Designing an antibody Fv against ribosomal protein uL29

The binder covers the N-terminal tail of bacterial large ribosomal subunit protein uL29 and a neighbouring helical surface rich in arginine and lysine. All structures and binding effects here are computed estimates that only experiments could confirm.

Target sequence: MTVFLELMKKSATDLRAEYHALAREEMNLRFQHAAKQLKNTSSLRHVKRKKARVKTALCVILDKKG

Starting Fv: VH: QVQLVQSGAEVKKPGASVKVSCKASGYTFKYYSLHWVRQAPGQGLEWMGETLLAIGETTYNEKFKGKATMTRDTSTSTAYMELSSLRSEDTAVYYCTITSLPREGEEYWGQGTLVTVSS VL: DIVMTQTPLSLSVTPGQPASISCRSSQSLVDSDGNTLLEWYLQKPGQSPKLLIYKVSNRASGVPDRFSGSGSGTDFTLKISRVEAEDVGVYYCFQDDDDDLTFGQGTKLEIK

Co-folded model of the target and the binder:
């Protein structure tokens, strides 16, 4: 179960960029869902999970730095 | 050394609840994600969910939403999984597992907790 | 919603002979970063599962070099160059892509 370990290899800068990209994607999917235009509702669940993992990796990296 | 020590075997009647614990030692607990995996007797492995220990957020396998509740207590370095409304098909060994940071290719597994649901 | 299909489901091998286990995913396991988070686990009798291979081909800590993984996309293989008595158990492939992390059905390896 190694996806979290792969995230920990990324720099804080890269993880912040990924977090913001996922946050934008989540917002777009929420809009589509509210307008009843979202074909695959699992897409929103997937983006939420990825965003949470990236946020956690950021928290861990920043906590270790101090 | 890293260890995950789980609570002991449980025998429960249908309709009851059970709470399995998984205590970590040898690491800073909050730096990991923790997974729960089950194995019914004679069956394969089945992923149940992941708790991000730093923030306490859990992703459930859809099959176990409403059945399982996964939590953690960072002050005691312990993760918990509660199973509600137990049925005989919930009889299984339940494992916790984490990946060690930063050592790639290391995973630590608890010894497993047998939950038996019978009349 | 990725299905992982292993073949064979059971394998009986003479000690010293090679073994090969196949795992096929219902869709590509290559993520947007170019990683393929395909893993192999061994569960020996009476033990917790242990990681053997991660990211298709990397051996986990303490895993002998007679174990190797290969594959890409949807088709993956675990090979044991020379089976030993200690290799008995059930082998699982596993994917960590998106929200429904899934194991294959398992392949039971036995000694003849």
């Amino acid at each position: 179960m190694t996806v979290f370990l792969e995230l920990m290899k990324k720099s804080a800068t890269d993880l912040r960029a990924e977090y913001h990209a996922l946050a934008r994607e989540e917002m777009n999917l929420r809009f589509q869902h509210a307008a009843k235009q979202l074909k695959n509702t699992s897409s929103l669940r997937h983006v939420k999970r990825k965003k949470a993992r990236v946020k956690t990796a950021l928290c861990v990296i920043l906590d270790k730095k101090g | 050394q890293v260890q995950l020590v789980q609570s002991g075997a449980e025998v429960k009647k249908p309709g009851a609840s059970v709470k399995v614990s998984c205590k970590a030692s040898g690491y800073t607990f909050k730096y990991y994600s923790l997974h729960w995996v089950r194995q019914a007797p004679g069956q394969g492995l089945e992923w149940m969910g992941e708790t991000l220990l730093a923030i306490g957020e859990t992703t459930y396998n859809e099959k176990f939403k409403g059945k399982a509740t996964m939590t953690r207590d960072t002050s005691t370095s312990t993760a918990y999984m509660e199973l509600s409304s137990l049925r005989s098909e919930d009889t299984a060994v339940y494992y916790c597992t984490i990946t060690s940071l930063p050592r790639e290719g290391e995973e630590y597994w608890g010894q497993g907790t047998l939950v038996t649901v019978s009349s | 919603d990725i299905v992982m299909t292993q073949t064979p489901l059971s394998l009986s091998v003479t000690p010293g002979q090679p073994a090969s286990i196949s795992c096929r995913s219902s869709q590509s396991l290559v993520d947007s970063d170019g990683n393929t988070l395909l893993e192999w686990y061994l569960q020996k009798p009476g033990q917790s599962p242990k990681l053997l291979i991660y990211k298709v081909s990397n051996r986990a800590s303490g895993v002998p070099d007679r174990f190797s993984g290969s594959g890409s996309g949807t088709d993956f293989t675990l090979k044991i160059s020379r089976v030993e008595a200690e290799d008995v158990g059930v082998y699982y492939c596993f994917q960590d892509d998106d929200d429904d992390l899934t194991f294959g059905q398992g392949t039971k390896l036995e000694i003849k």

HC and LC denote the binder's heavy and light chains, and numbering is sequential along each chain. Each step edits the current lead, initially the starting Fv, and is compared with it.

1. What is the binding consequence of LC D99E, in CDR-L3? Binding is predicted to be about the same. The aspartate packs against target R45 and H46, forming a salt bridge with the first and a hydrogen bond with the second. The longer glutamate keeps the charge but only grazes them, a loss the design seems to tolerate. The current lead stays.

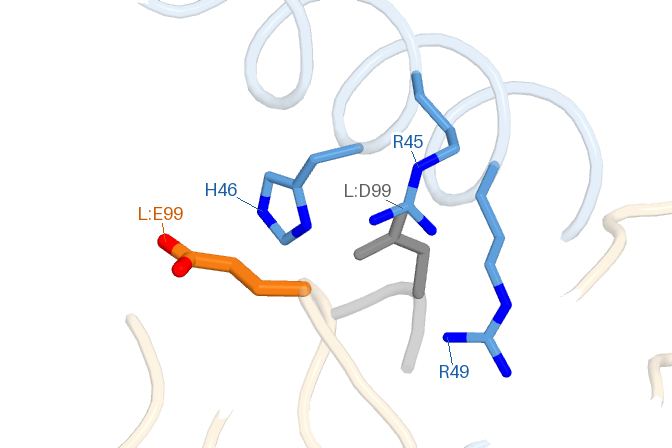
LC D99E near target R45, H46 and R49, with the old side chain in gray, the new one in orange and target residues in blue. Throughout, dashed lines are the polar contacts of just the one model drawn; the text follows the consensus of the predictions, so the two can differ.

2. How would binding shift if the binder took on HC P102L, in CDR-H3? It is predicted to strengthen greatly. Proline just brushes target L5, whereas leucine rests against target K64. HC L52 and I55 also gain packing, though HC E50 loses its salt bridge to target R53. Removing proline's backbone constraint may let the loop settle better, with leucine covering the nonpolar stem of the lysine. This variant becomes the current lead.

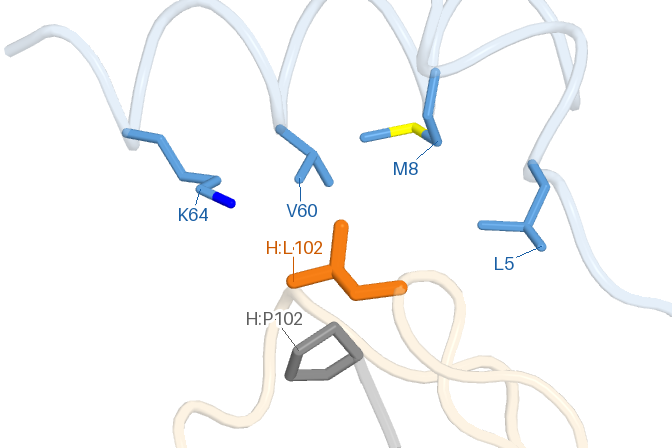
HC P102L with target L5, M8, V60 and K64, the old binder laid onto the new pose.

3. Is HC T99A, in CDR-H3, good or bad news for binding? Neither, by the prediction. Threonine and alanine both pack against target M1, and HC E107 adds a contact with that methionine. A small side chain appears sufficient here, and the current lead is unchanged.

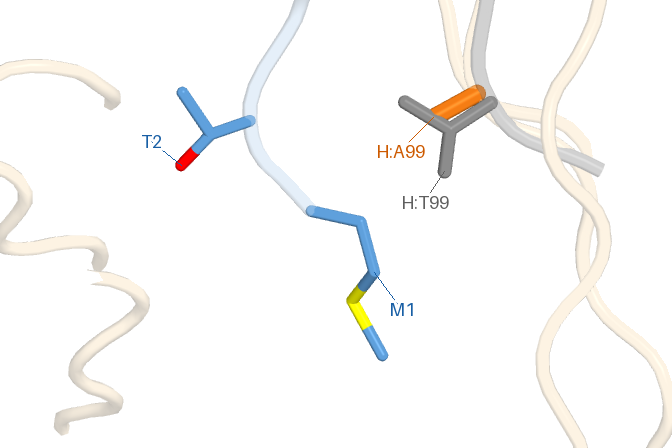
HC T99A beside target M1 and T2.

4. What does HC T59I, in CDR-H2, mean for binding? Reduced binding is predicted. Threonine lies against target R49, and isoleucine reaches target R53 as well. However, HC E50 switches its salt bridge from R49 to R53, and the HC Y60 backbone loses a hydrogen bond to target R45. The larger, nonpolar group may upset the polar network around these arginines. The edit is dropped.

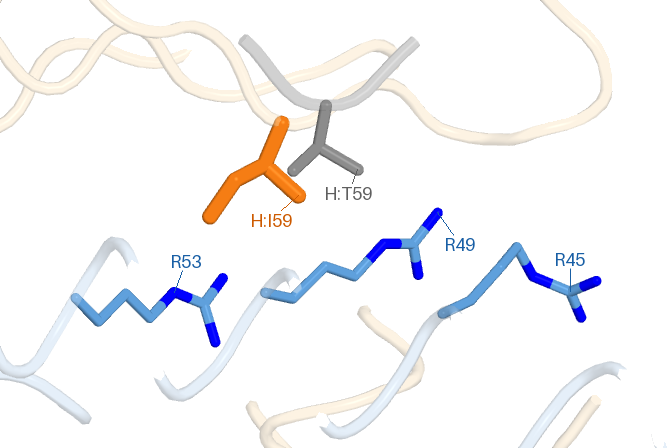
HC T59I with target R45, R49 and R53.

5. How would binding respond to HC E57F, in CDR-H2? It is predicted to strengthen. Glutamate touches only target A52 and forms no salt bridge, despite the basic surroundings. Phenylalanine spreads across target K48, R49 and A52. A flat ring can lie along the long stems of lysine and arginine, which plausibly explains the gain. The edit joins HC P102L in the current lead.

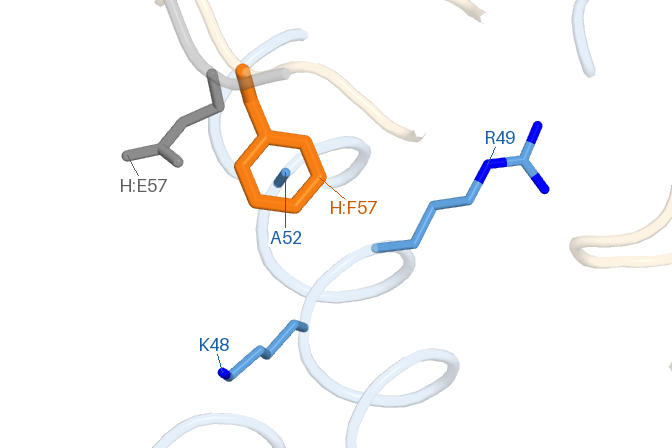
HC E57F with target K48, R49 and A52.

6. Is HC E50W, in CDR-H2, good or bad news? Very bad news for predicted binding. Glutamate forms a salt bridge with target R49, while tryptophan gives that up and packs against target F4. The pose shifts, and HC Y60 and E62 lose their bonds to target R45. Lost charge and added bulk could both contribute, and this edit cannot separate them. The current lead keeps E50.

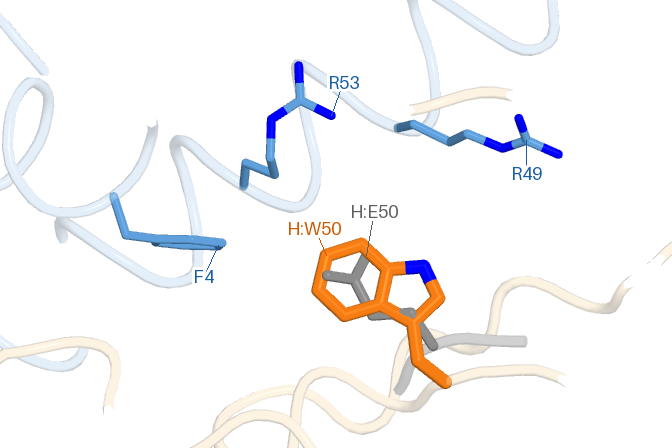
HC E50W with target F4, R49 and R53.

7. What is the effect of HC S33N, in CDR-H1? Predicted binding hardly changes. Serine has no consistent contact with the target at this stage, and asparagine only skims target F4 and T56. The longer polar side chain seems to find no useful partner, so serine stays.

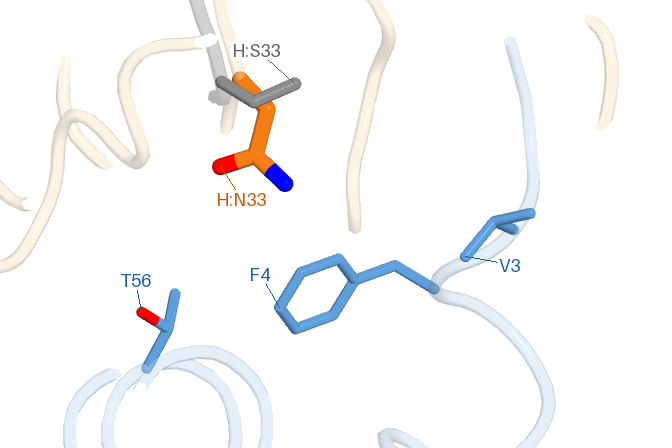
HC S33N near target V3, F4 and T56.

8. How would binding shift with HC L52T, in CDR-H2? It is expected to weaken. Leucine packs against target A52 and R53. Threonine instead touches and hydrogen-bonds to target T56, while HC F57 loses its contact with target R49. The new hydrogen bond apparently cannot make up for leucine's fit against the helix. The edit is set aside.

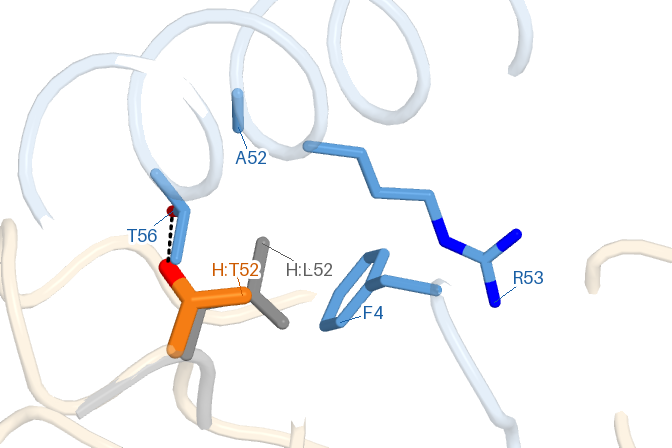
HC L52T with target F4, A52, R53 and T56.

9. Is HC F57I good or bad news for binding? Bad news, according to the prediction. Phenylalanine covers target K48, R49 and A52, but isoleucine reaches only A52, as the original glutamate did. This suggests that the ring's breadth matters and that hydrophobicity alone is not enough. The current lead keeps F57.

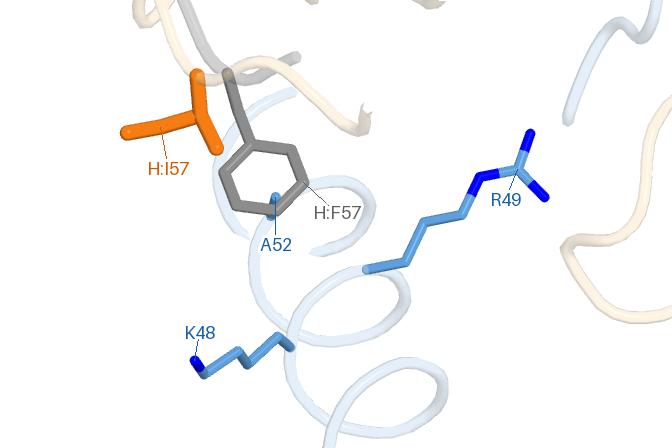
HC F57I with target K48, R49 and A52.

10. What follows for binding from LC L37G, in CDR-L1? Essentially unaltered binding is predicted. Neither leucine nor glycine makes a lasting target contact here, which may explain why removing the side chain matters little. Elsewhere, HC T99 loses a hydrogen bond to target M1 and LC D96 a salt bridge to target R49, without evident cost. The current lead stands.

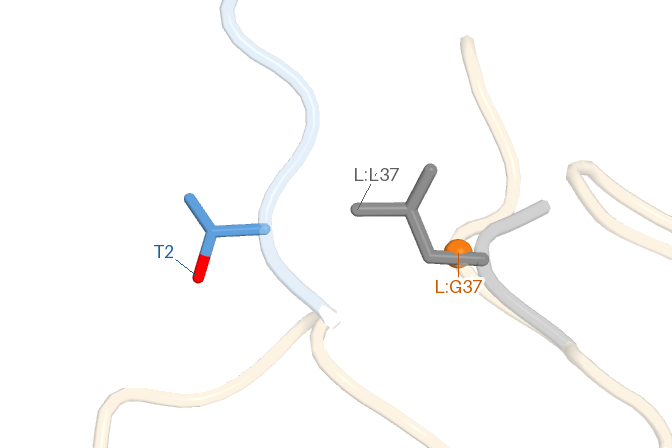
LC L37G near target T2.

11. How would binding change if the binder took on LC F94L, in CDR-L3? It is not expected to shift appreciably. Both side chains pack against target M1, and LC L101 now joins in, although the same two polar contacts disappear as in step 10. This wall of the methionine pocket seems to accept either an aromatic or an aliphatic group. The edit is not carried forward.

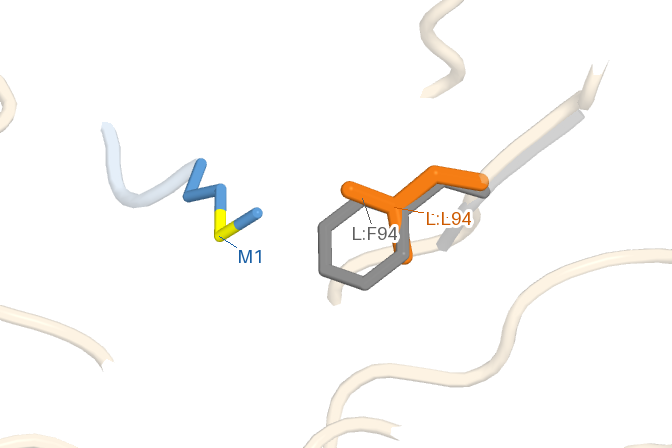
LC F94L beside target M1.

12. Is HC K30V, in CDR-H1, good or bad news? Neither, as predicted binding stays about level. Lysine forms a salt bridge with target D63, and valine trades it for a faint touch on target V60. Salt bridges at the rim of an interface compete with water and often contribute little, which may be the case here. Lysine remains.

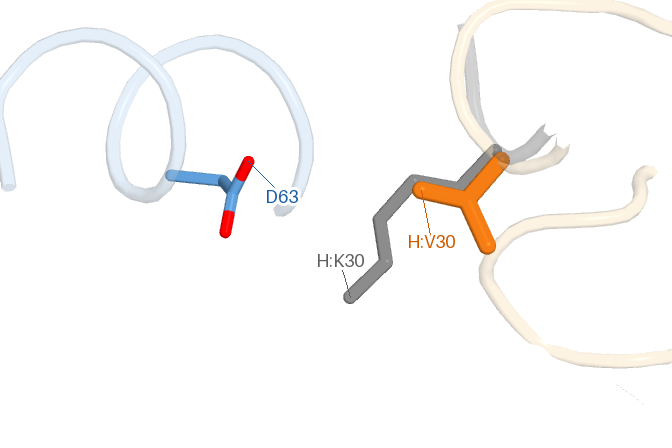
HC K30V near target D63.

13. What is the binding consequence of HC L101A, in CDR-H3? Sharply reduced binding is predicted. Leucine lightly touches target L5, M8, T56 and V60, while alanine packs against target F4. HC E107 also loses its hydrogen bond to the target M1 backbone, and LC D99 swaps target R49 for R45. Such light contacts do not readily explain so large a drop, but leucine may fill space between the helices or support the loop. It stays in the current lead.

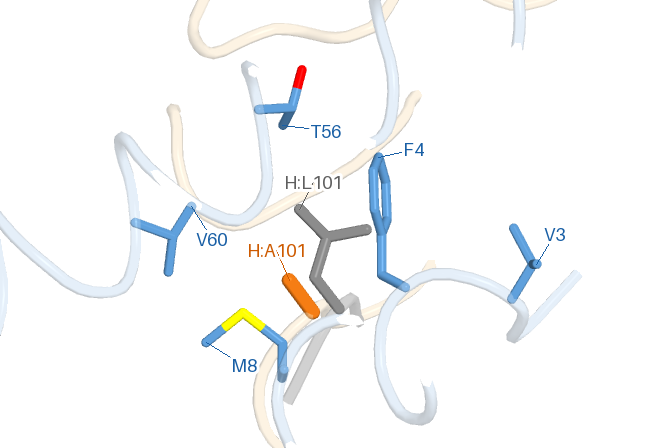
HC L101A with target V3, F4, M8, T56 and V60.

14. How would binding respond to LC D96L, in CDR-L3? It is predicted to strengthen. Aspartate forms a salt bridge with target R49, whereas leucine packs against target M1 and T2. HC S33 gains a hydrogen bond to T2 and HC H35 one to the M1 backbone, though LC E39 loses its own bond to that backbone. Enclosing the tail with a nonpolar group seems worth more than this charge pair. The variant becomes the current lead.

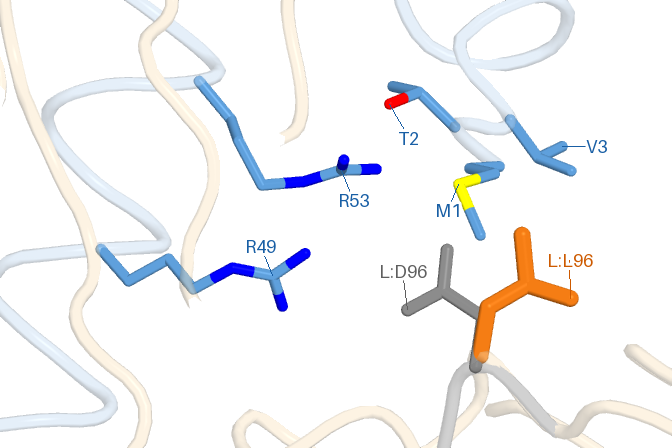
LC D96L with target M1, T2, V3, R49 and R53.

15. Is LC L37M good or bad news for binding? Neither, in the model. Leucine now lies against target V3, and methionine does the same. Together with the earlier glycine result, this suggests a forgiving position. The current lead is retained.

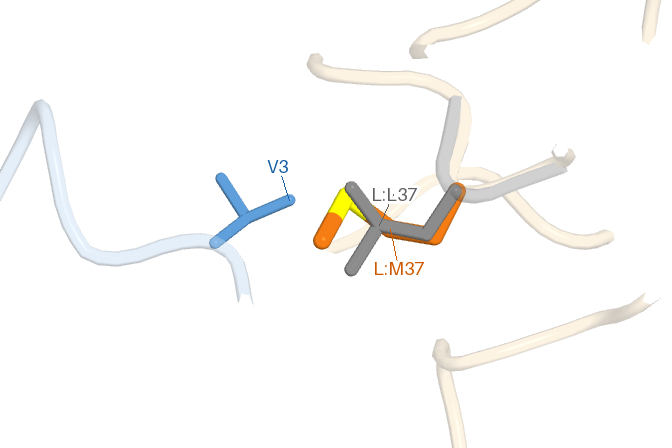
LC L37M beside target V3.

16. What does HC L52I mean for binding? Greatly reduced binding is predicted. Both isomers pack against target F4, A52, R53 and T56, so those contacts do not explain the fall. Elsewhere, HC Y31 loses packing on target D63 and K64, and HC S33 loses its hydrogen bond to target T2. Isoleucine, like threonine in step 8, branches next to the backbone, a shape that may sit poorly here. The edit is dropped.

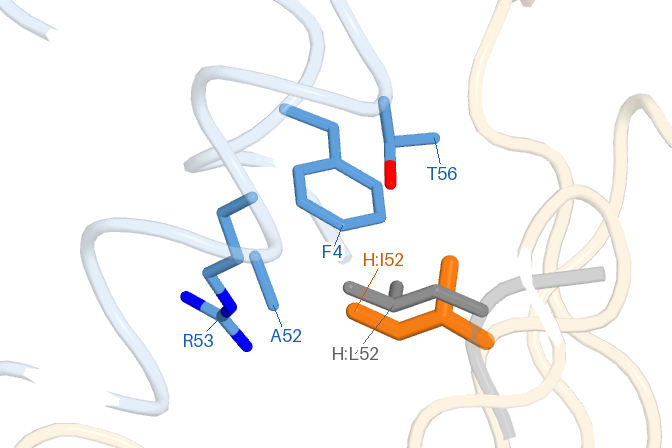
HC L52I with target F4, A52, R53 and T56.

The best design overall carries HC P102L + HC E57F + LC D96L. It is predicted to bind far better than the starting Fv, and its interface is modelled with confidence.

Final Fv: VH: QVQLVQSGAEVKKPGASVKVSCKASGYTFKYYSLHWVRQAPGQGLEWMGETLLAIGFTTYNEKFKGKATMTRDTSTSTAYMELSSLRSEDTAVYYCTITSLLREGEEYWGQGTLVTVSS VL: DIVMTQTPLSLSVTPGQPASISCRSSQSLVDSDGNTLLEWYLQKPGQSPKLLIYKVSNRASGVPDRFSGSGSGTDFTLKISRVEAEDVGVYYCFQLDDDDLTFGQGTKLEIK

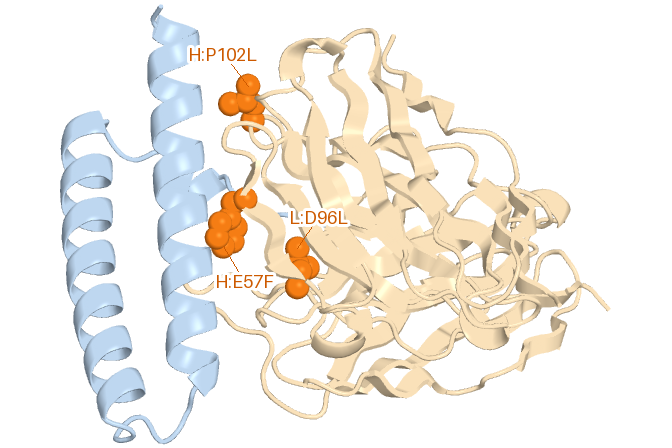
The whole final complex, with the target in pale blue, the binder in pale orange and side chains that differ from the start as orange spheres.

So what does this target want from a binder? At its tail, the predictions favor an enclosed, largely nonpolar pocket for target M1. HC V37 and W109 and LC Y41, F94 and F103 line it, and leucine at LC 96 does better than aspartate. HC S33, H35, T99 and E107 supply hydrogen bonds to the first two target residues.

Along the helices, the predictions favor side chains of the appropriate shape: leucine at HC 52 against target F4, A52, R53 and T56, an aromatic ring at HC 57 across target K48, R49 and A52, and leucines at HC 101 and 102, near target F4 and K64 respectively. They also favor keeping HC E50 paired with target R49, with the small, polar HC T59 nearby. Acidic residues do not pay off everywhere on this basic surface, since two of the three retained edits replace one with a hydrophobic side chain.

The changes to avoid, on these predictions, are tryptophan at HC 50, threonine or isoleucine at HC 52, isoleucine at HC 57 or 59, and alanine at HC 101. HC 30, 33 and 99 and LC 37, 94 and 99 tolerate the substitutions tried but gain nothing clear from them.